# Substitutions in a minibinder against a MucBP domain-containing protein

The target was a MucBP domain-containing protein from Bacilli.

Target sequence: VTFTYTRNVENAGDITVNYVDTEGAVIHDPQTVSGKIGEAYDVSTEEYKLEIDGYTLDEGQLPTNMTGTFSTQPQNVTFTYTRNV

Starting binder sequence: SEELRKAVAEAIAAWAKEVEANPDATPEERKLARRLRIQGKVFARTGKPPDVFQSEEVRRLLGRIFKKRLSPEEVREFRDFMRENGLELLDN

The predicted pose of the binder on its target:
């Protein structure tokens, strides 16, 4: 009998991709990205860096963690938008 | 807590206002002030620490801001929050 003991491979904390205006109001449902500790993620693509009608992505507020690695901690990547007048 | 996050955002906003009023502030300082003011409000509303708080430079700045503008209890609460998220609030 083999008692397989996988003690170190844990699912990482999720990446939550948030979409807010400059007052912090949610303007689109968040997206979730899951992976294993040490695995790379990249939410800088059009799938995650959304164009949202009525809003303009605030390029001065781009998150610095659009790419990185999964860790034990949940991570938030927040795209911030200015509401079009 | 929601009250702590609001106090944090207000402290950052007050500092950002000082930067905006300072004629000697550099363009980089003004950009950082705008970034932190907005991300402080986002933090207050969402409860999620912004990515910019991971920067050592920003954590040192936040330590100085909060020492001046928050009560010792509020500073301790925020320090505990950051530590729970794997970050250390840096003073001076």
């Amino acid at each position: 009998v083999t008692f397989t003991y996988t003690r170190n491979v844990e699912n990482a904390g999720d990446i939550t991709v948030n979409y807010v205006d400059t007052e912090g109001a949610v303007i689109h449902d968040p997206q979730t990205v899951s992976g294993k500790i040490g695995e790379a993620y990249d939410v800088s693509t059009e799938e995650y860096k959304l164009e949202i009608d009525g809003y303009t992505l605030d390029e001065g507020q781009l998150p610095t963690n659009m790419t990185g690695t999964f860790s034990t901690q949940p991570q938030n990547v927040t795209f911030t938008y200015t509401r079009n007048v | 807590s929601e009250e702590l996050r609001k106090a944090v955002a207000e402290a950052i906003a007050a500092w950002a206002k000082e930067v905006e009023a300072n004629p000697d502030a550099t363009p980089e300082e003004r950009k950082l002030a705008r970034r932190l003011r907005i991300q402080g409000k986002v933090f207050a509303r969402t409860g999620k620490p912004p990515d910019v708080f991971q920067s050592e430079e920003v954590r040192r700045l936040l330590g100085r801001i909060f020492k001046k503008r928050l009560s010792p209890e509020e500073v301790r609460e925020f320090r505990d929050f950051m530590r729970e998220n794997g970050l250390e609030l840096l003073d001076n």

All structures and outcomes below were computed, and none was tested experimentally.

## Helix 2 and the target loop around Gln61

The first mutant carried proline in place of Arg34, isoleucine in place of Arg35 and proline in place of Thr46, all in binder helix 2. Arg34 had formed a salt bridge with target Asp58, Arg35 had contacted target Gly60, Gln61 and Leu62, and Thr46 had grazed target Val20 and Gly24. With these substitutions included, the binder was predicted to fall far short of the parent sequence. No reliable binding mode emerged. Prolines probably disturbed the helix, although no single cause was isolated.

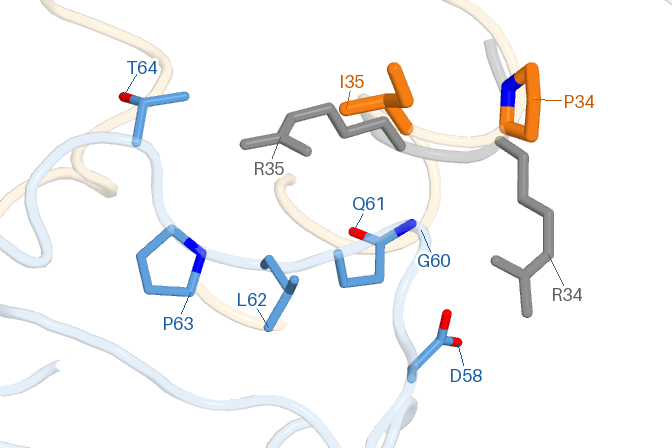
Isoleucine in place of Arg35 and proline in place of Arg34, overlaid on the parent pose near target Asp58 and Gln61, with old side chains gray, new ones orange and target residues blue. These views use one predicted model apiece and draw its polar contacts as dashes; a bond that most other predictions lack is treated as absent in the text.

Tyrosine in place of binder Arg34 altered the partner of target Asp58. Where this substitution was made, predicted affinity slipped. Tyrosine hydrogen-bonded to Asp58, but a neutral hydroxyl presumably compensated only partly for the charge pair.

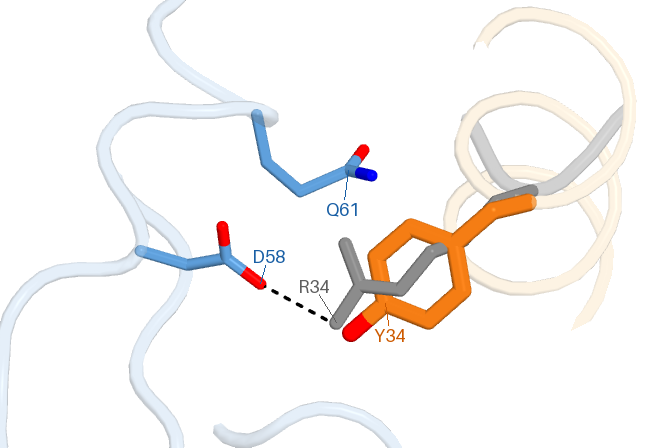
Tyrosine in place of Arg34, beside target Asp58 and Gln61.

Leucine was tried in place of binder Arg35, which had lain against target Gln61 and hydrogen-bonded to the backbone of Gly60 and Leu62. Computationally, this mutant bound much less favorably than the parent sequence. It could not be placed with confidence, perhaps because a short, nonpolar side chain suited this polar loop poorly.

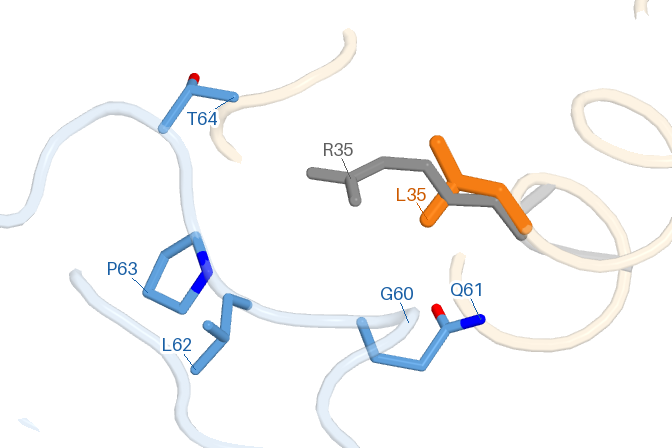
Leucine in place of Arg35, overlaid on the parent pose near target Gly60, Gln61 and Leu62.

Asparagine in place of binder Arg35 presented an amide to the same loop. With asparagine present, the binder was expected to underperform the parent sequence by a wide margin. Asn35 still touched target Gln61, and binder Asp51 gained packing against target Thr64, but the backbone hydrogen bonds from position 35 disappeared. Polarity alone apparently could not replace arginine's reach or charge.

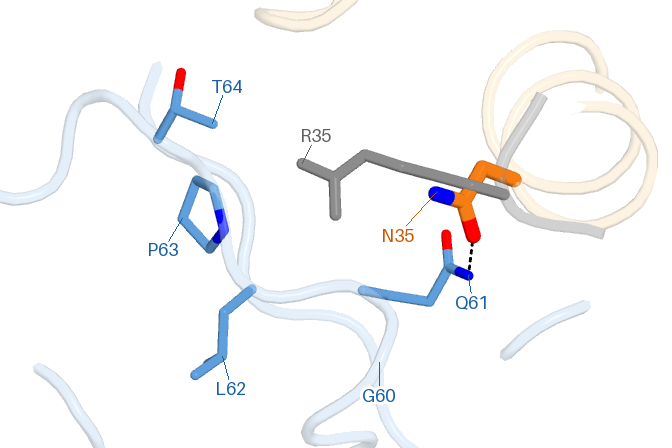
Asparagine in place of Arg35, beside target Gly60 through Thr64.

## Helix 2 and the adjoining binder loop

Leucine in place of binder Arg45 changed a residue that had rested on target Gly24 and Ala25. Modelled affinity fell sharply. Leu45 reached only Gly24, and binder Val42 lost its own contact with that glycine. A compact, branched side chain may have fitted this surface poorly.

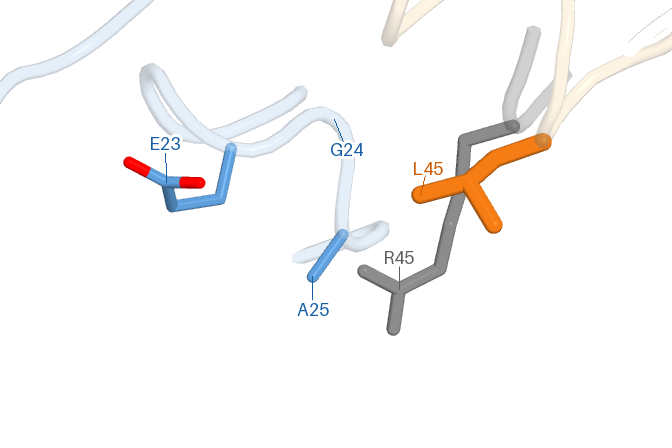
Leucine in place of Arg45, beside target Glu23, Gly24 and Ala25.

The next mutant combined glutamine in place of binder Ile38 with serine in place of Asp51. Ile38 had sat against target Thr22 and Gln61, while Asp51 had touched target Pro63 and hydrogen-bonded to the backbone and side chain of Thr64. In the calculations, it bound far more weakly than the parent sequence. No dependable pose was found; the loss of either hydrophobic packing or the carboxylate could have been responsible.

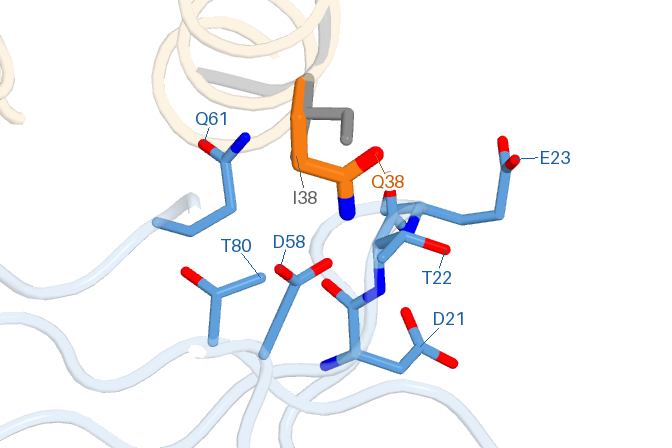
Glutamine in place of Ile38, overlaid on the parent pose near target Thr22 and Gln61.

Leucine was introduced in place of Lys48, a binder loop residue that had hydrogen-bonded to target Asn18 and leaned on Asn76. With this substitution included, the binder was predicted to outbind the parent sequence, and it became the new parent. Leu48 kept the Asn76 contact without the hydrogen bond, suggesting that nonpolar packing mattered more here than lysine's flexible, charged tip.

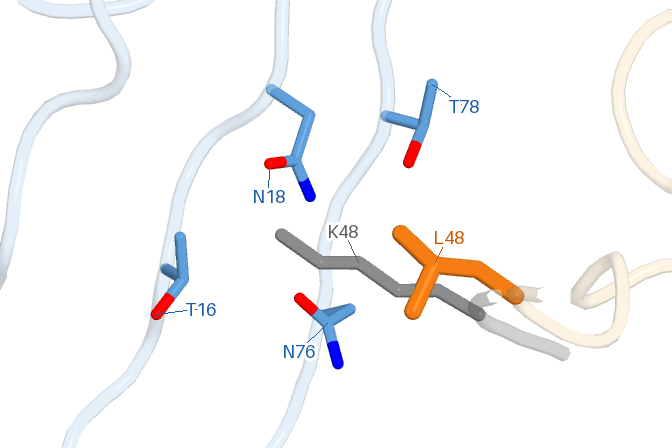
Leucine in place of Lys48, beside target Asn18 and Asn76.

Asparagine in place of binder Gln39 shortened a side chain that had hydrogen-bonded to target Gln61 and Thr80. Where this change was made, computed affinity declined. Asn39 retained only the bond to Gln61, probably because its amide had less reach.

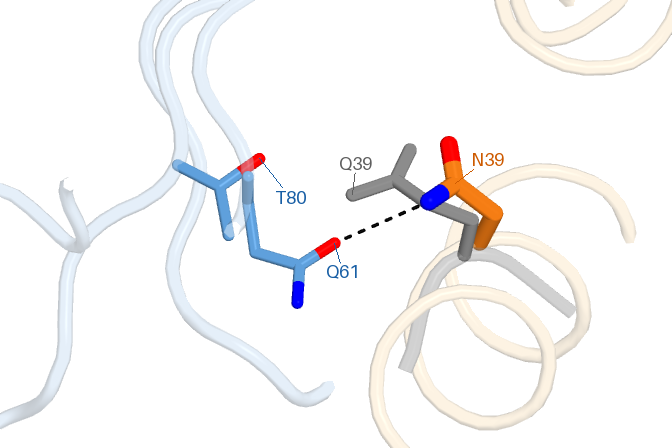
Asparagine in place of Gln39, beside target Gln61 and Thr80.

Another mutant had threonine in place of binder Arg35, valine in place of Thr46 and asparagine in place of Leu48. The old residues had contacted target Gly60 through Leu62, Gly24 and Asn76, respectively. Computationally, it bound unfavorably compared with the parent sequence. Thr35 hydrogen-bonded to target Gln61 and Asn48 to target Asn76, each keeping its packing, while Val46 only brushed the target. The new bonds evidently did not offset what was removed, though the individual effects were unresolved.

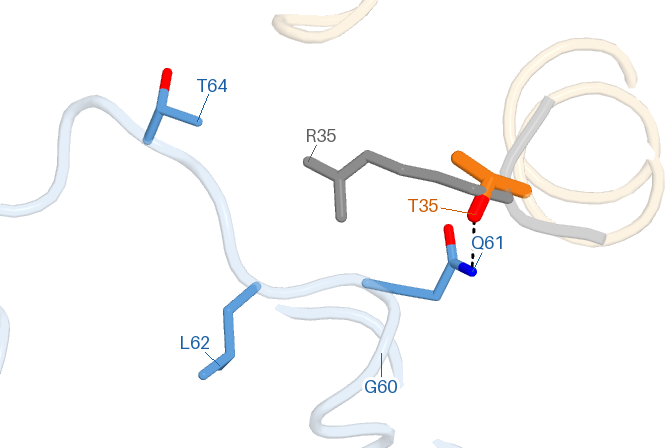
Threonine in place of Arg35, beside target Gly60, Gln61 and Leu62.

Glutamine in place of binder Arg45 again changed the residue lying over target Gly24 and Ala25. With glutamine present, the binder was expected to track the parent sequence closely, and the substitution was not retained. Gln45 touched only Gly24, as leucine had. Neither the charge nor the Ala25 contact therefore seemed essential, provided the side chain was long and flexible.

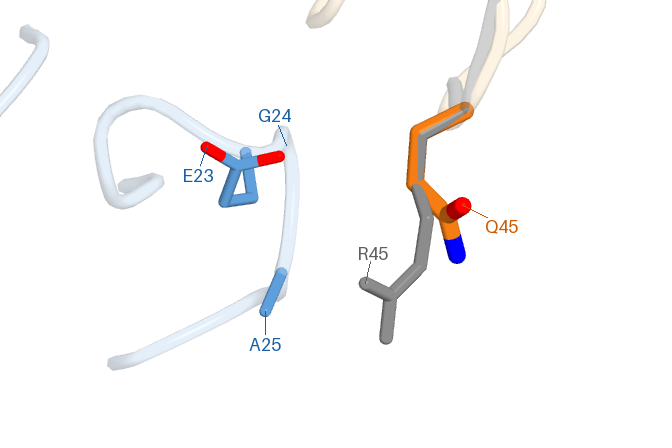
Glutamine in place of Arg45, beside target Glu23, Gly24 and Ala25.

Asparagine in place of binder Ile38 altered the contact with target Thr22 and Gln61. Predicted affinity dropped steeply. The binder had no well-defined position on the target, consistent with a need for nonpolar bulk here, since an amide is costly to bury without hydrogen-bond partners.

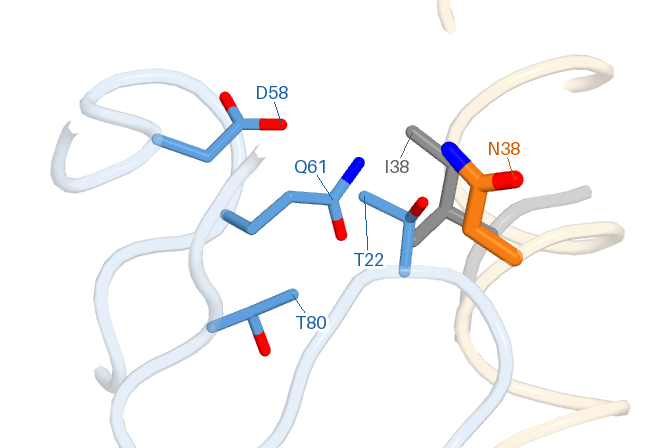
Asparagine in place of Ile38, overlaid on the parent pose near target Thr22 and Gln61.

## The contact face and its surroundings

Glutamate in place of binder Pro27, serine in place of Gly40 and alanine in place of Val52 were tested together. None of the old residues had touched the target consistently. In the calculations, this mutant bound more favorably than the parent sequence, and all three substitutions were carried forward. The new residues also lacked steady target contacts. However, binder Arg45 gained a hydrogen bond to the target Glu23 backbone and Leu48 gained packing against target Asn18, while hydrogen bonds from Arg35 to target Leu62 and from Gln39 to target Thr80 were lost. These exchanges did not clearly explain the gain; replacing proline and glycine may have steadied helix 2.

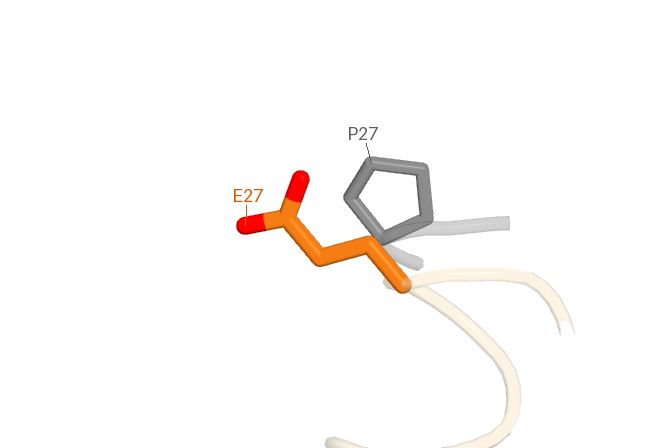
Glutamate in place of Pro27, with no target residue near enough to be drawn.

Lysine in place of binder Arg34, glutamine in place of Arg35 and glutamate in place of Ile38 followed. Arg34 had paired with target Asp58, Arg35 now only rested on target Gln61, and Ile38 had touched target Thr22 and Gln61. With these included, the binder was predicted to trail the parent sequence badly. No trustworthy pose resulted. The shift toward negative charge plausibly disfavored a surface bearing target Glu23 and Asp58.

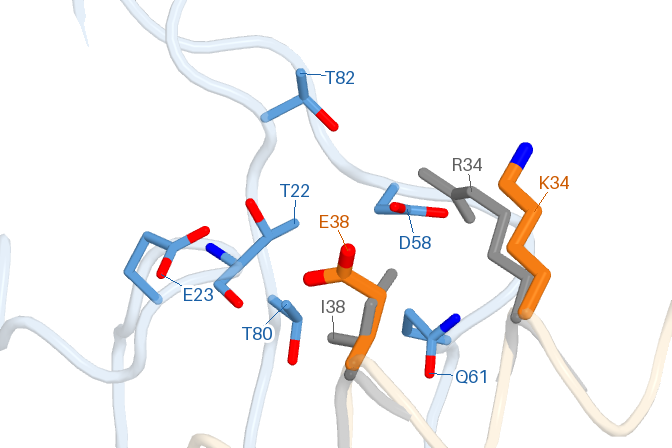
Glutamate in place of Ile38 and lysine in place of Arg34, overlaid on the parent pose near target Thr22, Asp58 and Gln61.

Phenylalanine in place of binder Leu48 enlarged the residue lying against target Asn18 and Asn76. Where this substitution was made, modelled affinity fell substantially. Phe48 kept only Asn76, and the binder shifted. Its Lys31, Arg35 and Arg37 gained hydrogen bonds, but Ile38 and Gln39 lost target Gln61, and Val42 lost target Val20. The ring was probably too bulky for the original arrangement.

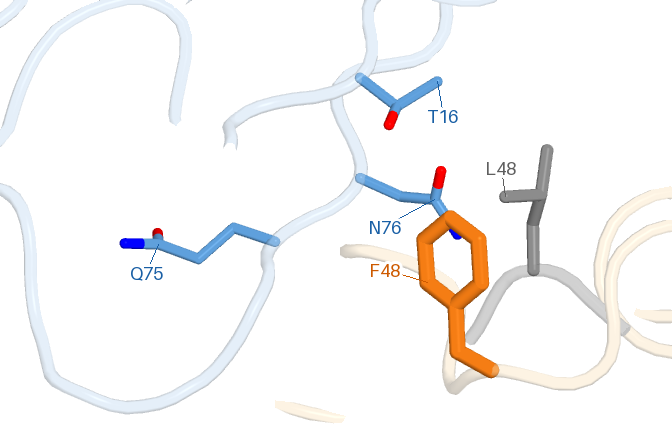
Phenylalanine in place of Leu48, near target Thr16, Gln75 and Asn76, with the parent binder overlaid on the new pose.

Methionine in place of binder Arg45 was paired with leucine in place of Pro49. Arg45 had hydrogen-bonded to the target Glu23 backbone and covered Gly24 and Ala25, whereas Pro49 had scarcely reached target Asn76. Computationally, the mutant bound favorably compared with the parent sequence, and both substitutions were kept. Met45 touched only Gly24, and Leu49 made no lasting contact, so the contacts did not account for the improvement. Methionine's flexible, unbranched chain or a loop freed of proline might have contributed.

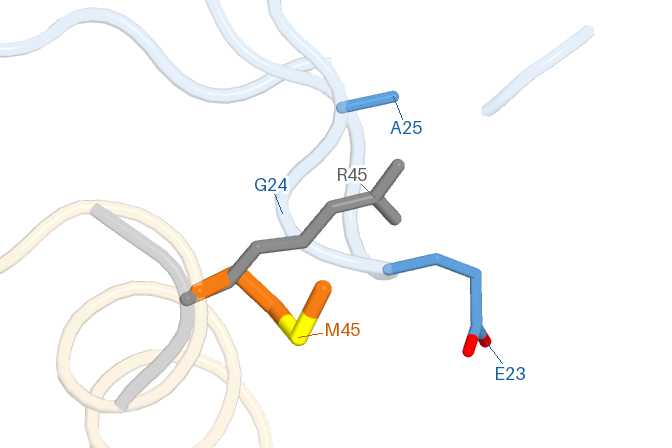
Methionine in place of Arg45, beside target Glu23, Gly24 and Ala25.

Asparagine was then put in place of both binder Arg35, which had touched target Gln61, and Leu48, which had touched target Asn18 and Asn76. With both present, the binder was expected to perform far below the parent sequence. Its placement was uncertain. Packing may have weakened at both sites, although Asn35 alone had already been very unfavorable in an earlier parent.

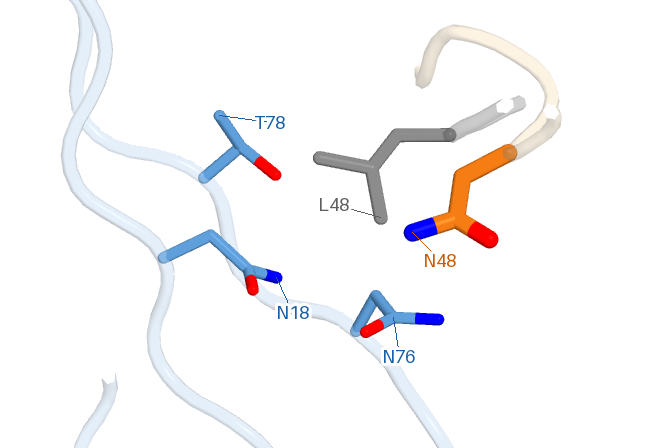
Asparagine in place of Leu48, overlaid on the parent pose near target Asn18, Asn76 and Thr78.

Histidine was introduced in place of both binder Thr46, which had skimmed target Val20 and Gly24, and Asp51, which had rested on target Pro63 and Thr64 and hydrogen-bonded to the latter. Computed affinity decreased sharply. His46 hydrogen-bonded to the Gly24 backbone, but His51 kept only Pro63, and binder Val42 lost Val20 and Gly24. Both the missing Thr64 bonds and crowding near Val42 were plausible causes.

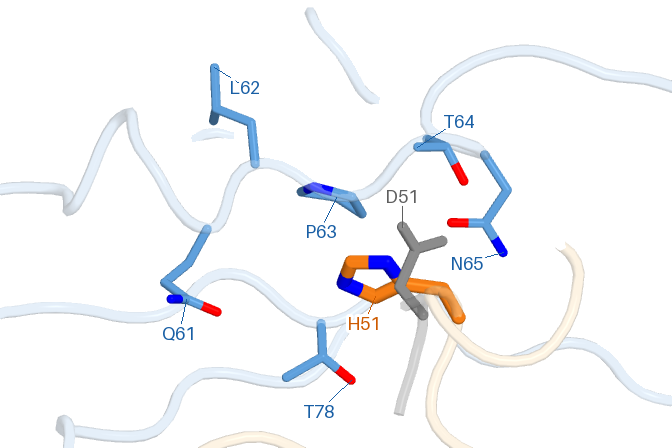
Histidine in place of Asp51, beside target Pro63, Thr64 and Asn65.

A further mutant carried lysine in place of binder Arg34, valine in place of Ile38 and alanine in place of Leu48. On the target, Arg34 had engaged Asp58, Ile38 had met Thr22 and Gln61, and Leu48 had met Asn18 and Asn76. In the calculations, it bound far less favorably than the parent sequence. Lys34 formed no salt bridge, Val38 kept both partners and Ala48 retained only Asn76. Shortening all three side chains probably loosened the interface, though their contributions could not be separated.

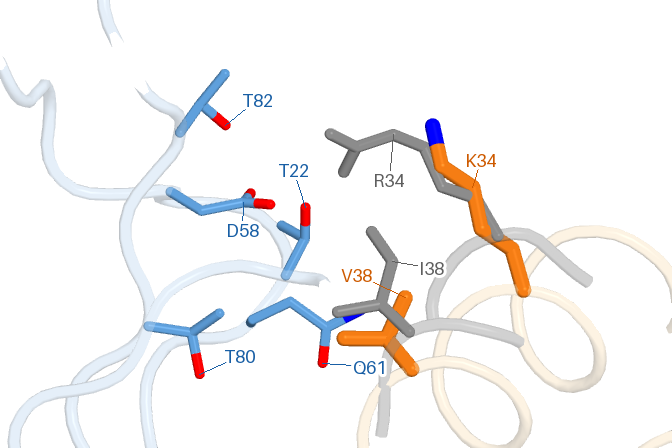
Valine in place of Ile38 and lysine in place of Arg34, beside target Thr22, Asp58 and Gln61.

## The whole interface

The best design carried Glu27, Ser40, Met45, Leu48, Leu49 and Ala52. It was predicted to bind far better than the starting binder, through a confidently modelled interface.

Final binder sequence: SEELRKAVAEAIAAWAKEVEANPDATEEERKLARRLRIQSKVFAMTGLLPDAFQSEEVRRLLGRIFKKRLSPEEVREFRDFMRENGLELLDN

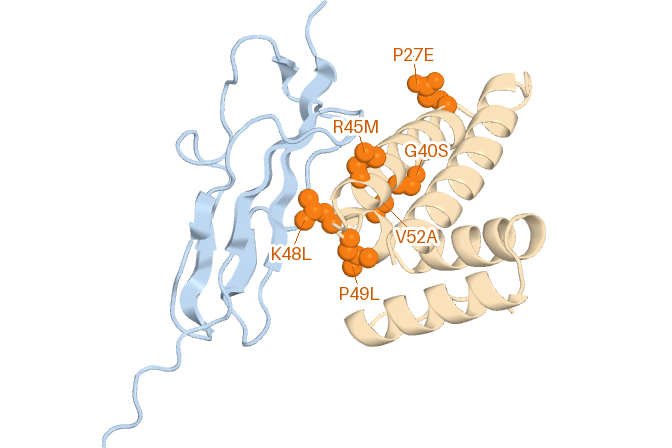
The final complex, with the target pale blue, the binder pale orange and side chains that differ from the start shown as orange spheres.

The predictions favored a binder helix presenting Arg34 to target Asp58, long polar Arg35 and Gln39 to target Gln61, and nonpolar Ile38 to target Thr22 and Gln61. Binder Lys41 and Val42, never substituted, covered target Glu23, Val20 and Gly24. Over that glycine, binder position 45 accepted flexible arginine, glutamine or methionine, but disfavored leucine. In the binder loop, the preferred residues were a medium-sized aliphatic Leu48 against target Asn18 and Asn76, and Asp51 as a hydrogen-bond acceptor for target Thr64.

The predictions argued against replacing either arginine at binder positions 34 and 35, making position 38 polar, shortening Gln39 or placing phenylalanine at 48. Adding prolines to helix 2 and replacing Asp51 were also disfavored, although these were examined only alongside other substitutions.